# Side-chain replacements in a minibinder against a Sphingomonas HTH iclR-type protein

The target is an HTH iclR-type domain-containing protein from Sphingomonas, possibly a single domain of it.

Target sequence: MLPKELFAEPGWDLLLELFVADSNGHRLTARDVSDRANIPPTVLSRWLIHLTEIGFIVGDGDGNLDDLLTLSGKALDSIESVMSKANDLREAVS

Starting binder sequence: MNEAQILKEFMKENREAFLKGLEAFKETKSLEEFVNTVAKNIENKSDPSEEFIEAIGELLENLLEAAKENTDDEEAIEFVVEFLESMLAAAA

In silico complex, binder last:
Amino acid sequence: MLPKELFAEPGWDLLLELFVADSNGHRLTARDVSDRANIPPTVLSRWLIHLTEIGFIVGDGDGNLDDLLTLSGKALDSIESVMSKANDLREAVS
Amino acid sequence: MNEAQILKEFMKENREAFLKGLEAFKETKSLEEFVNTVAKNIENKSDPSEEFIEAIGELLENLLEAAKENTDDEEAIEFVVEFLESMLAAAA
Repeated sequence: MLPKELFAEPGWDLLLELFVADSNGHRLTARDVSDRANIPPTVLSRWLIHLTEIGFIVGDGDGNLDDLLTLSGKALDSIESVMSKANDLREAVS
Repeated sequence: MNEAQILKEFMKENREAFLKGLEAFKETKSLEEFVNTVAKNIENKSDPSEEFIEAIGELLENLLEAAKENTDDEEAIEFVVEFLESMLAAAA
């Protein structure tokens, strides 16, 4: 059994990479995410399949690394809420 | 991105609270219990920290609901457990 801490943690990192890109007006392929976050393609593919099946990511229904990925509206809203509250926490502490 | 770093540092500083919350979720299958447990166990609880924990819980609830529409409840729970574990590992 390998400790999970030794692998890239792709679920959150994947969503975060897509969120940051969308905020800058960019879309990434799975290949782009793998390169930018240094996530092995096989590990990333498992998360993409699950997130696509549940509708959190749109645009990768067949595992093609070169398809553009898009966060769903619900995913965007959820992540934006977390980031907004993180910023509020930072302001309260400073 | 400073907000992502704030999330990582908050989870790192309160790692035990989040681990207890994860245990509570595994036992009860309730993200309300995850939120309540985390909030009870953090130090220096504040309105912003409670709202932050609630936003994290809502993200996980949205994942859980979406997963339940596409697989059985047991697999959906496991997916959310794995996702929460990925957030904790990213904070380590």

All structures and binding effects described here are computed estimates that await confirmation by experiment.

Step 1. With A4E, E82D and E85D in place, the binder is predicted to match its parent (the best design so far, here the starting sequence). Binder residue 4, in helix 1, touches target L16 as either alanine or glutamate, and residue 85 has no lasting contact in either form. In helix 4, the shorter D82 stays against target W47 but loses the salt bridge that E82 makes with target R46. That bridge may be dispensable, or other changes may offset its loss. The parent is retained.

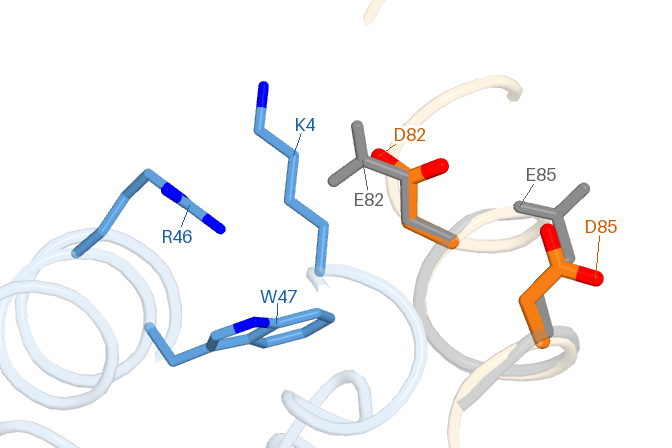
E82D and E85D near target K4, R46 and W47, with old side chains in gray, new ones in orange and target residues in blue. Dashes in these pictures mark polar contacts in a single prediction; the text counts only contacts that most of the models share.

Step 2. The computed effect of A4I on binding is favorable. Alanine reaches only target L16, whereas isoleucine spans L16 and M83, and a salt bridge also appears between binder K8 and target D13. The larger branched hydrocarbon probably covers this nonpolar patch more fully than a methyl group can. A4I is carried forward.

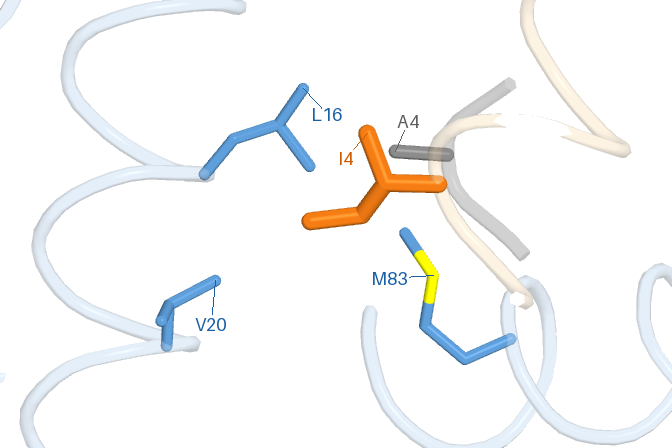
A4I with target L16, V20 and M83.

Step 3. It would seem that F10L, F79Y and M87I together leave predicted affinity much lower. Binder L10 keeps the phenylalanine's contact with target L89 and adds A86 and R90, while I87 remains against target W12. In helix 4, binder F79 lies among target W47, H50, L51 and I54, but Y79 retains only H50 and I54. The added hydroxyl may sit poorly in this largely nonpolar site, although the loss cannot be assigned to any one replacement. The parent stands.

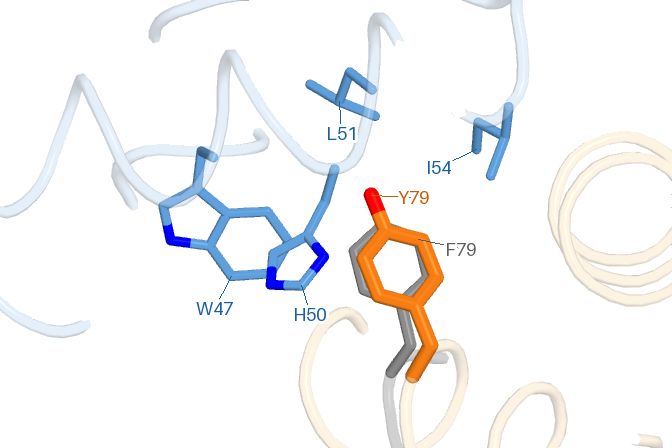
F79Y with target W47, H50, L51 and I54.

Step 4. The variant carrying N2D, E3Y and E82Y is predicted to bind more loosely than the parent. At the start of helix 1, binder N2 grazes target R90, and D2 makes no lasting contact despite its complementary charge. Binder Y3 touches target M83 and N87, as the glutamate does. Binder Y82 keeps target W47 but, being uncharged, cannot form the salt bridge to R46. Since step 1 loses the same bridge without a net penalty, that loss is an uncertain explanation. None of the replacements is kept.

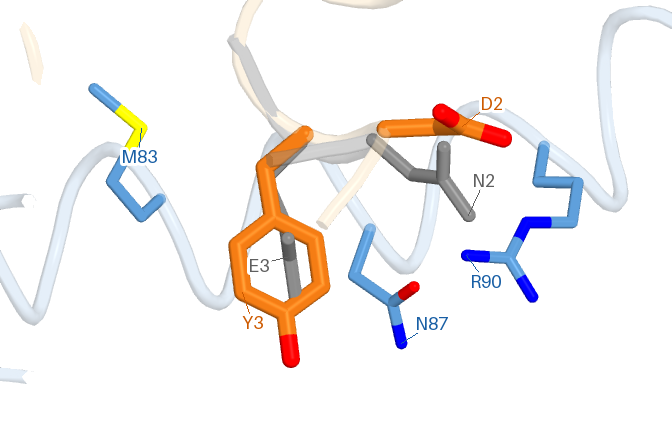
E3Y and N2D with target M83, N87 and R90.

Step 5. Evaluated alone, M87L gives a binder that is expected to bind more weakly than the parent. Both side chains rest against target W12 from helix 4, and the salt bridge between binder K8 and target D13 disappears. The contacts offer no clear cause, though flexible, unbranched methionine may fit the indole ring better than leucine does. M87 is retained.

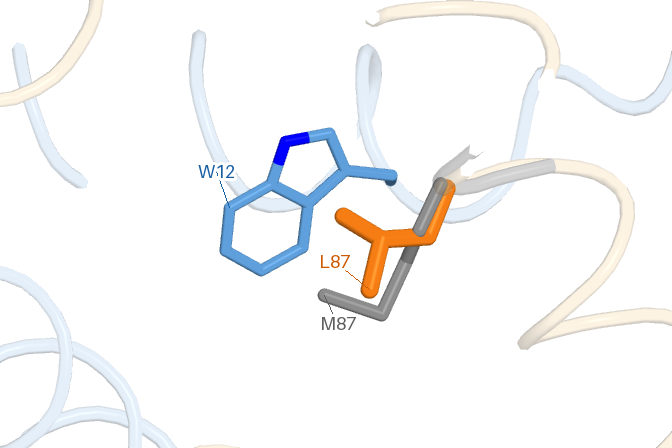
M87L with target W12.

Step 6. Modelling indicates that I4F, F52S and A55M together greatly weaken the interface, and the binder shifts on the target. Binder F4 adds target W12 and L15 to the isoleucine's contacts and makes a backbone hydrogen bond to W12. In helix 3, however, S52 gives up the phenylalanine's contacts with target K85, A86 and L89, and M55 touches target A86 in place of V82 and K85. Removing a large nonpolar side chain while enlarging two others plausibly spoils the fit between the helices, whatever residue 4 gains. The parent is unchanged.

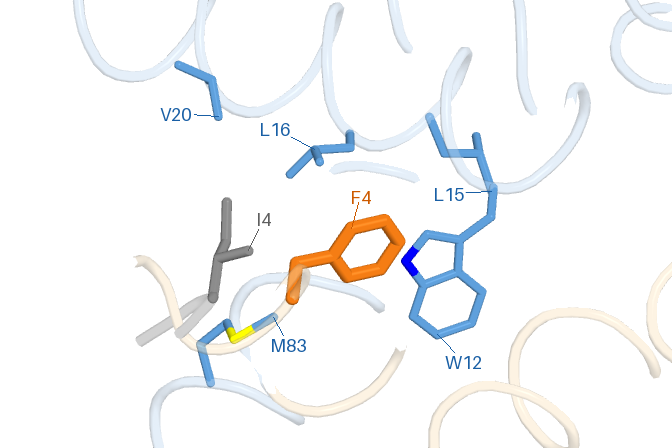
I4F with target W12, L15, L16, V20 and M83.

Step 7. With F83W in place, the binder is predicted to fall far short of the parent. Binder F83, in helix 4, sits among target G11, W12, L15 and W47. Tryptophan keeps these neighbors and reaches L51, but binder I4, P48 and I56 lose contact with target M83, D88 and V82, respectively. The bulkier ring may overfill the pocket and disturb packing elsewhere. F83 stays.

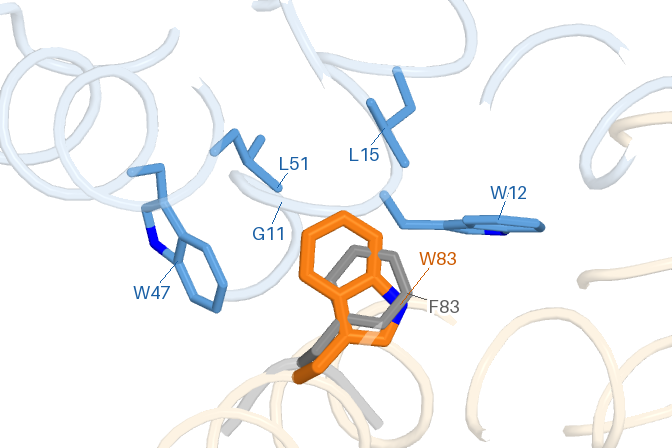
F83W with target G11, W12, L15, W47 and L51.

Step 8. The combined effect of F52L, N70V and A90S on binding is computed to be favorable. Binder L52 keeps target K85 and A86 and trades L89 for V82. Residue 70, in helix 3, only brushes target E53 and I54 before and after. Near the end of helix 4, A90 is in marginal contact with target W12 and D13, whereas S90 hydrogen-bonds to D13, which loses its salt bridge to binder K8. The reseated nonpolar side chain and the new hydroxyl are both plausible contributors, but neither is tested alone. All three replacements enter the parent.

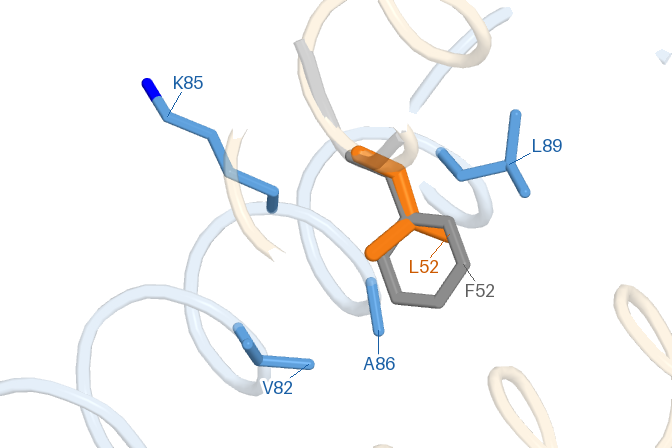
F52L with target V82, K85, A86 and L89.

Step 9. L63S would seem to leave predicted affinity about where it is. This helix 3 position touches target F56 as either leucine or serine, although binder I56 loses its contact with target V82. The leucine's nonpolar bulk apparently contributes little here. The parent keeps L63.

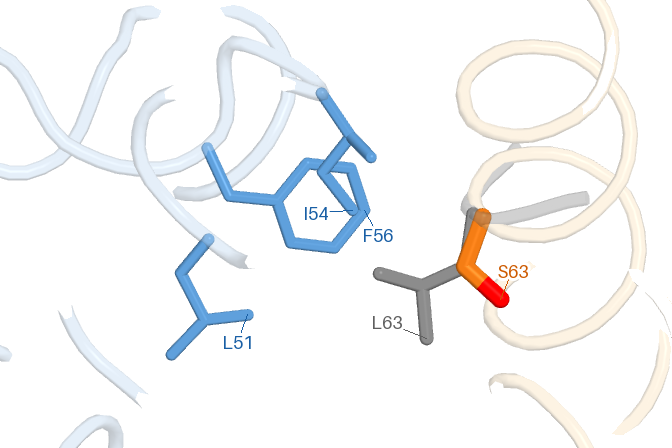
L63S with target L51, I54 and F56.

Step 10. The I6T variant is predicted to be much looser than the parent, with no reliable binding arrangement found. In the parent, binder I6 lies against target A86 and R90 from helix 1. Threonine is also branched but is smaller and more polar, so it may cover that surface less well in this sequence background. Without a dependable structure, the cause remains uncertain. The replacement is not adopted at this step.

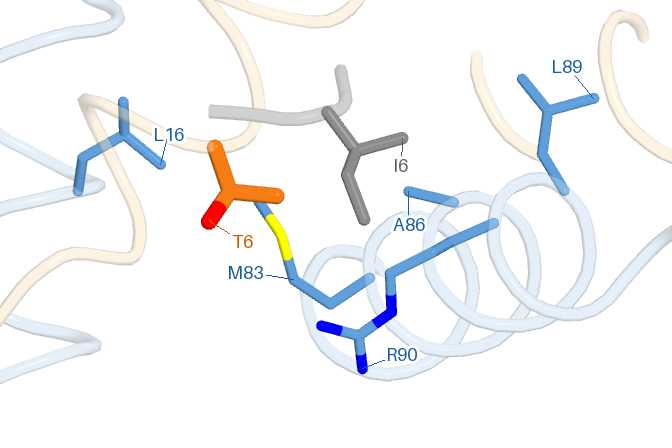
I6T, laid onto the parent's pose, with target L16, M83, A86, L89 and R90.

Step 11. On evaluation, L52M is expected to bind far more weakly than the parent, and its placement on the target is uncertain. Binder L52 fits against target V82, K85 and A86. Methionine is similarly nonpolar but longer and more flexible, so the site may depend on shape as well as hydrophobicity, an inference that no reliable contacts are available to check. L52 is retained.

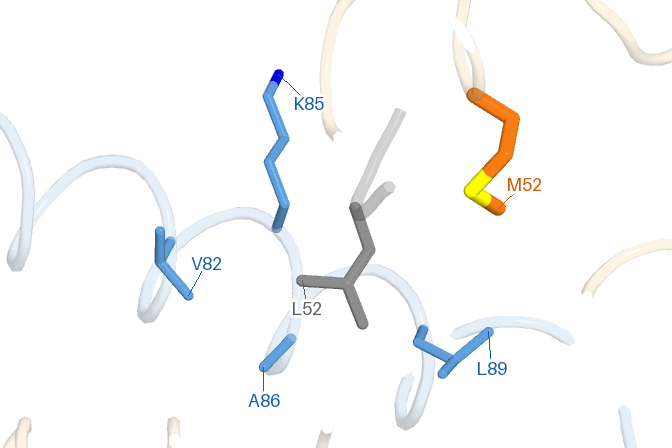
L52M, laid onto the parent's pose, with target V82, K85, A86 and L89.

Step 12. Modelling suggests that N2L leaves the strength of the interface essentially intact. Binder L2 lies against target R90, which the asparagine only skims. Leucine can pack along the hydrocarbon part of an arginine side chain, but this contact alone brings no evident benefit. The parent stays as it is.

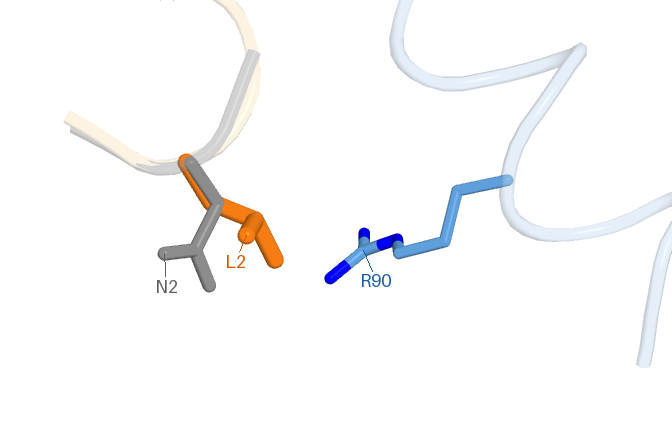
N2L with target R90.

Step 13. With N62L in place, the binder is predicted to underperform the parent by a wide margin and has no dependable docked position. Binder N62, in helix 3, hydrogen-bonds to target S78. Leucine is similar in size but cannot make that bond, and it may leave the serine hydroxyl without a partner. This suggests a need for a polar group here, although the variant's own contacts are unknown. N62 is kept.

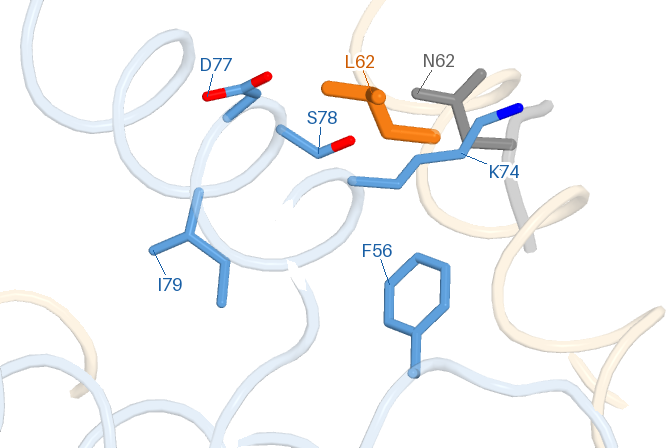
N62L, laid onto the parent's pose, with target F56, K74, D77, S78 and I79.

Step 14. The computed effect of N2R on binding is negligible. Binder R2 replaces a glancing contact with target R90 by placing a second positive charge near it. The lack of a penalty suggests that this end of helix 1 is exposed or mobile enough to accommodate the repulsion. The parent is retained.

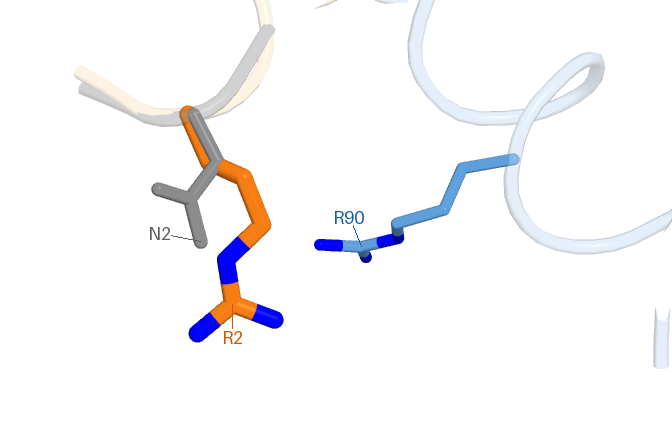
N2R with target R90.

Step 15. It would seem that I6L, L52E and F83M together leave predicted affinity far lower. Binder L6 keeps target R90 but loses A86. Binder E52 only grazes target K85 and L89, giving up the leucine's packing without forming a salt bridge to the lysine. Binder M83 retains just a faint contact with target W47 in the pocket that phenylalanine fills. Binder L7 and L59 also lose target W12 and F56, respectively, and the salt bridge from binder E82 to target R46 breaks. The damage probably reflects lost nonpolar packing at several sites, and all three replacements are discarded.

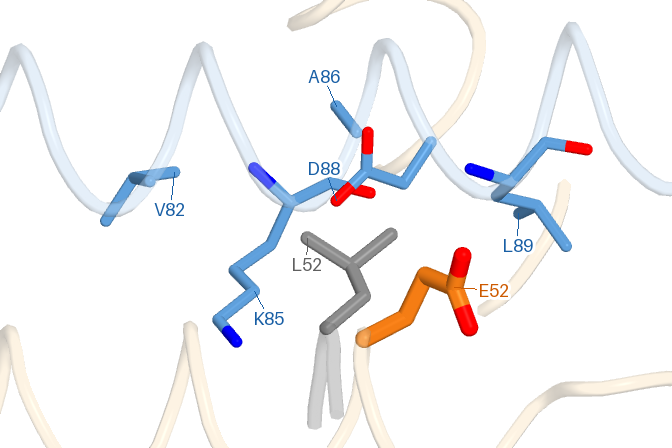
L52E with target V82, K85, A86, D88 and L89.

Step 16. The S86Y variant is predicted to bind much more loosely than the parent. Binder S86, in helix 4, touches target E9 and hydrogen-bonds to the backbone of target W12. Tyrosine instead lies against target A8 and P10, and binder F79 loses target L51. The long aromatic side chain probably cannot place its hydroxyl where serine does, and it may push helix 4 out of position. S86 remains.

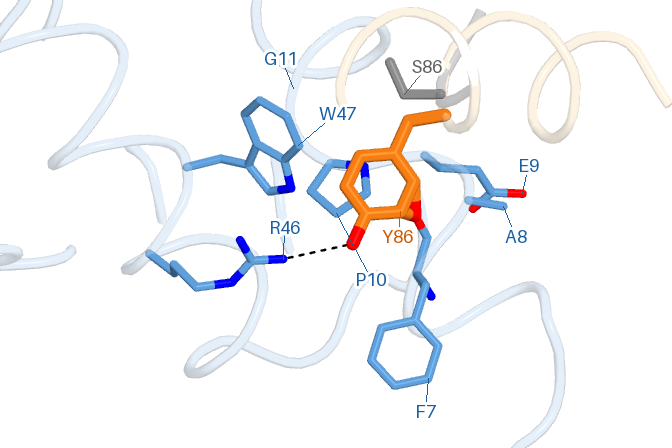
S86Y with target F7, A8, E9, P10, G11, R46 and W47.

Step 17. Evaluated together, N2L, I6T and E27K give a binder that is expected to bind more strongly than the parent. Binder L2 and T6 both lie against target R90, and target A86 loses residue 6 but gains binder E3. Residue 27, in helix 1, has no lasting target contact as either glutamate or lysine. Alone, N2L is neutral and I6T strongly unfavorable in the predictions, so the contacts do not readily explain this result. L2 may compensate for the smaller T6, or the charge reversal at 27 may act indirectly. All three are carried forward.

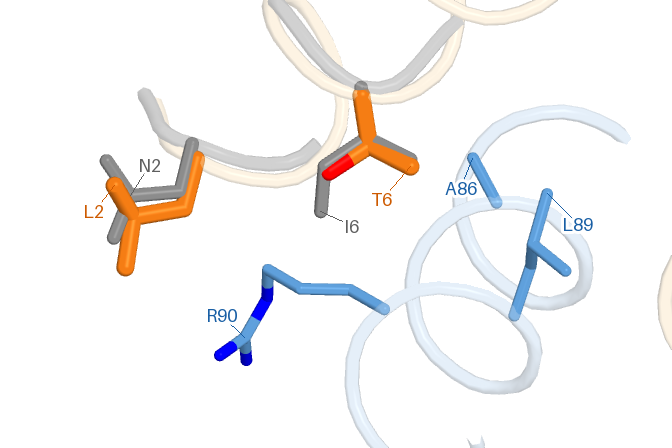
I6T and N2L with target A86, L89 and R90.

Step 18. Modelling indicates that V70K leaves the interface about as strong as the parent's. Binder V70 only brushes target E53 and I54, whereas the longer lysine rests against both. No salt bridge to E53 appears, and the extra contact seems to matter little at this peripheral site. V70 is kept.

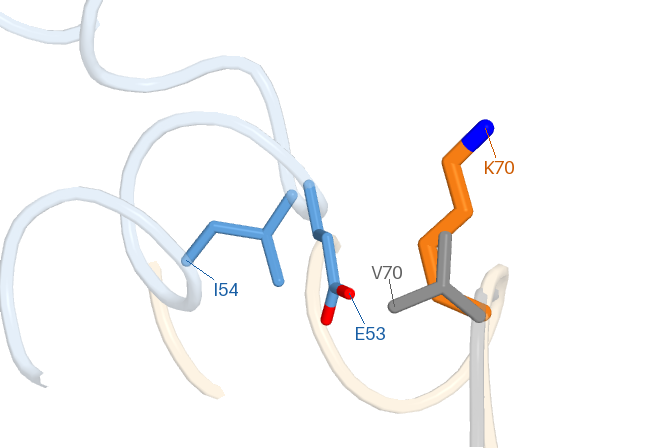
V70K with target E53 and I54.

The best design overall is that of step 17, which carries N2L, A4I, I6T, E27K, F52L, N70V and A90S. It is predicted to bind far better than the starting design, and its interface is modelled with confidence.

Final binder sequence: MLEIQTLKEFMKENREAFLKGLEAFKKTKSLEEFVNTVAKNIENKSDPSEELIEAIGELLENLLEAAKEVTDDEEAIEFVVEFLESMLASAA

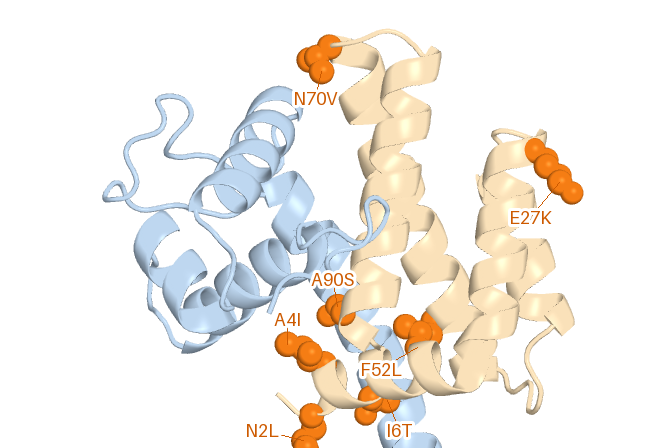
The final complex, with the target in pale blue, the binder in pale orange and the side chains that differ from the start as orange spheres.

Against this target, the predictions favor closely fitted nonpolar side chains from three binder helices. In helix 1, isoleucine at 4 covers target L16 and M83, while L7 and F10 meet target W12 and L89. In helix 3, leucine at 52 suits target V82, K85 and A86, supported by binder A55 and L59. In helix 4, the preferred residues are phenylalanine at 83 in the pocket formed by target W12, L15 and W47, methionine at 87 against target W12 and, on less direct evidence, phenylalanine at 79 near target L51 and I54.

The predictions also favor compact hydrogen-bonding side chains: binder N62 for target S78, S86 for the backbone of target W12 and possibly S90 for target D13. Binder positions 2, 63 and 70 are more permissive, and threonine at 6 is favored only in the company of L2 and K27. The replacements to avoid on computed grounds are tryptophan at 83, tyrosine at 86, leucine at 62 or 87 and methionine at 52. Polar or charged residues at 52 are also suspect, although they are tested only in combination.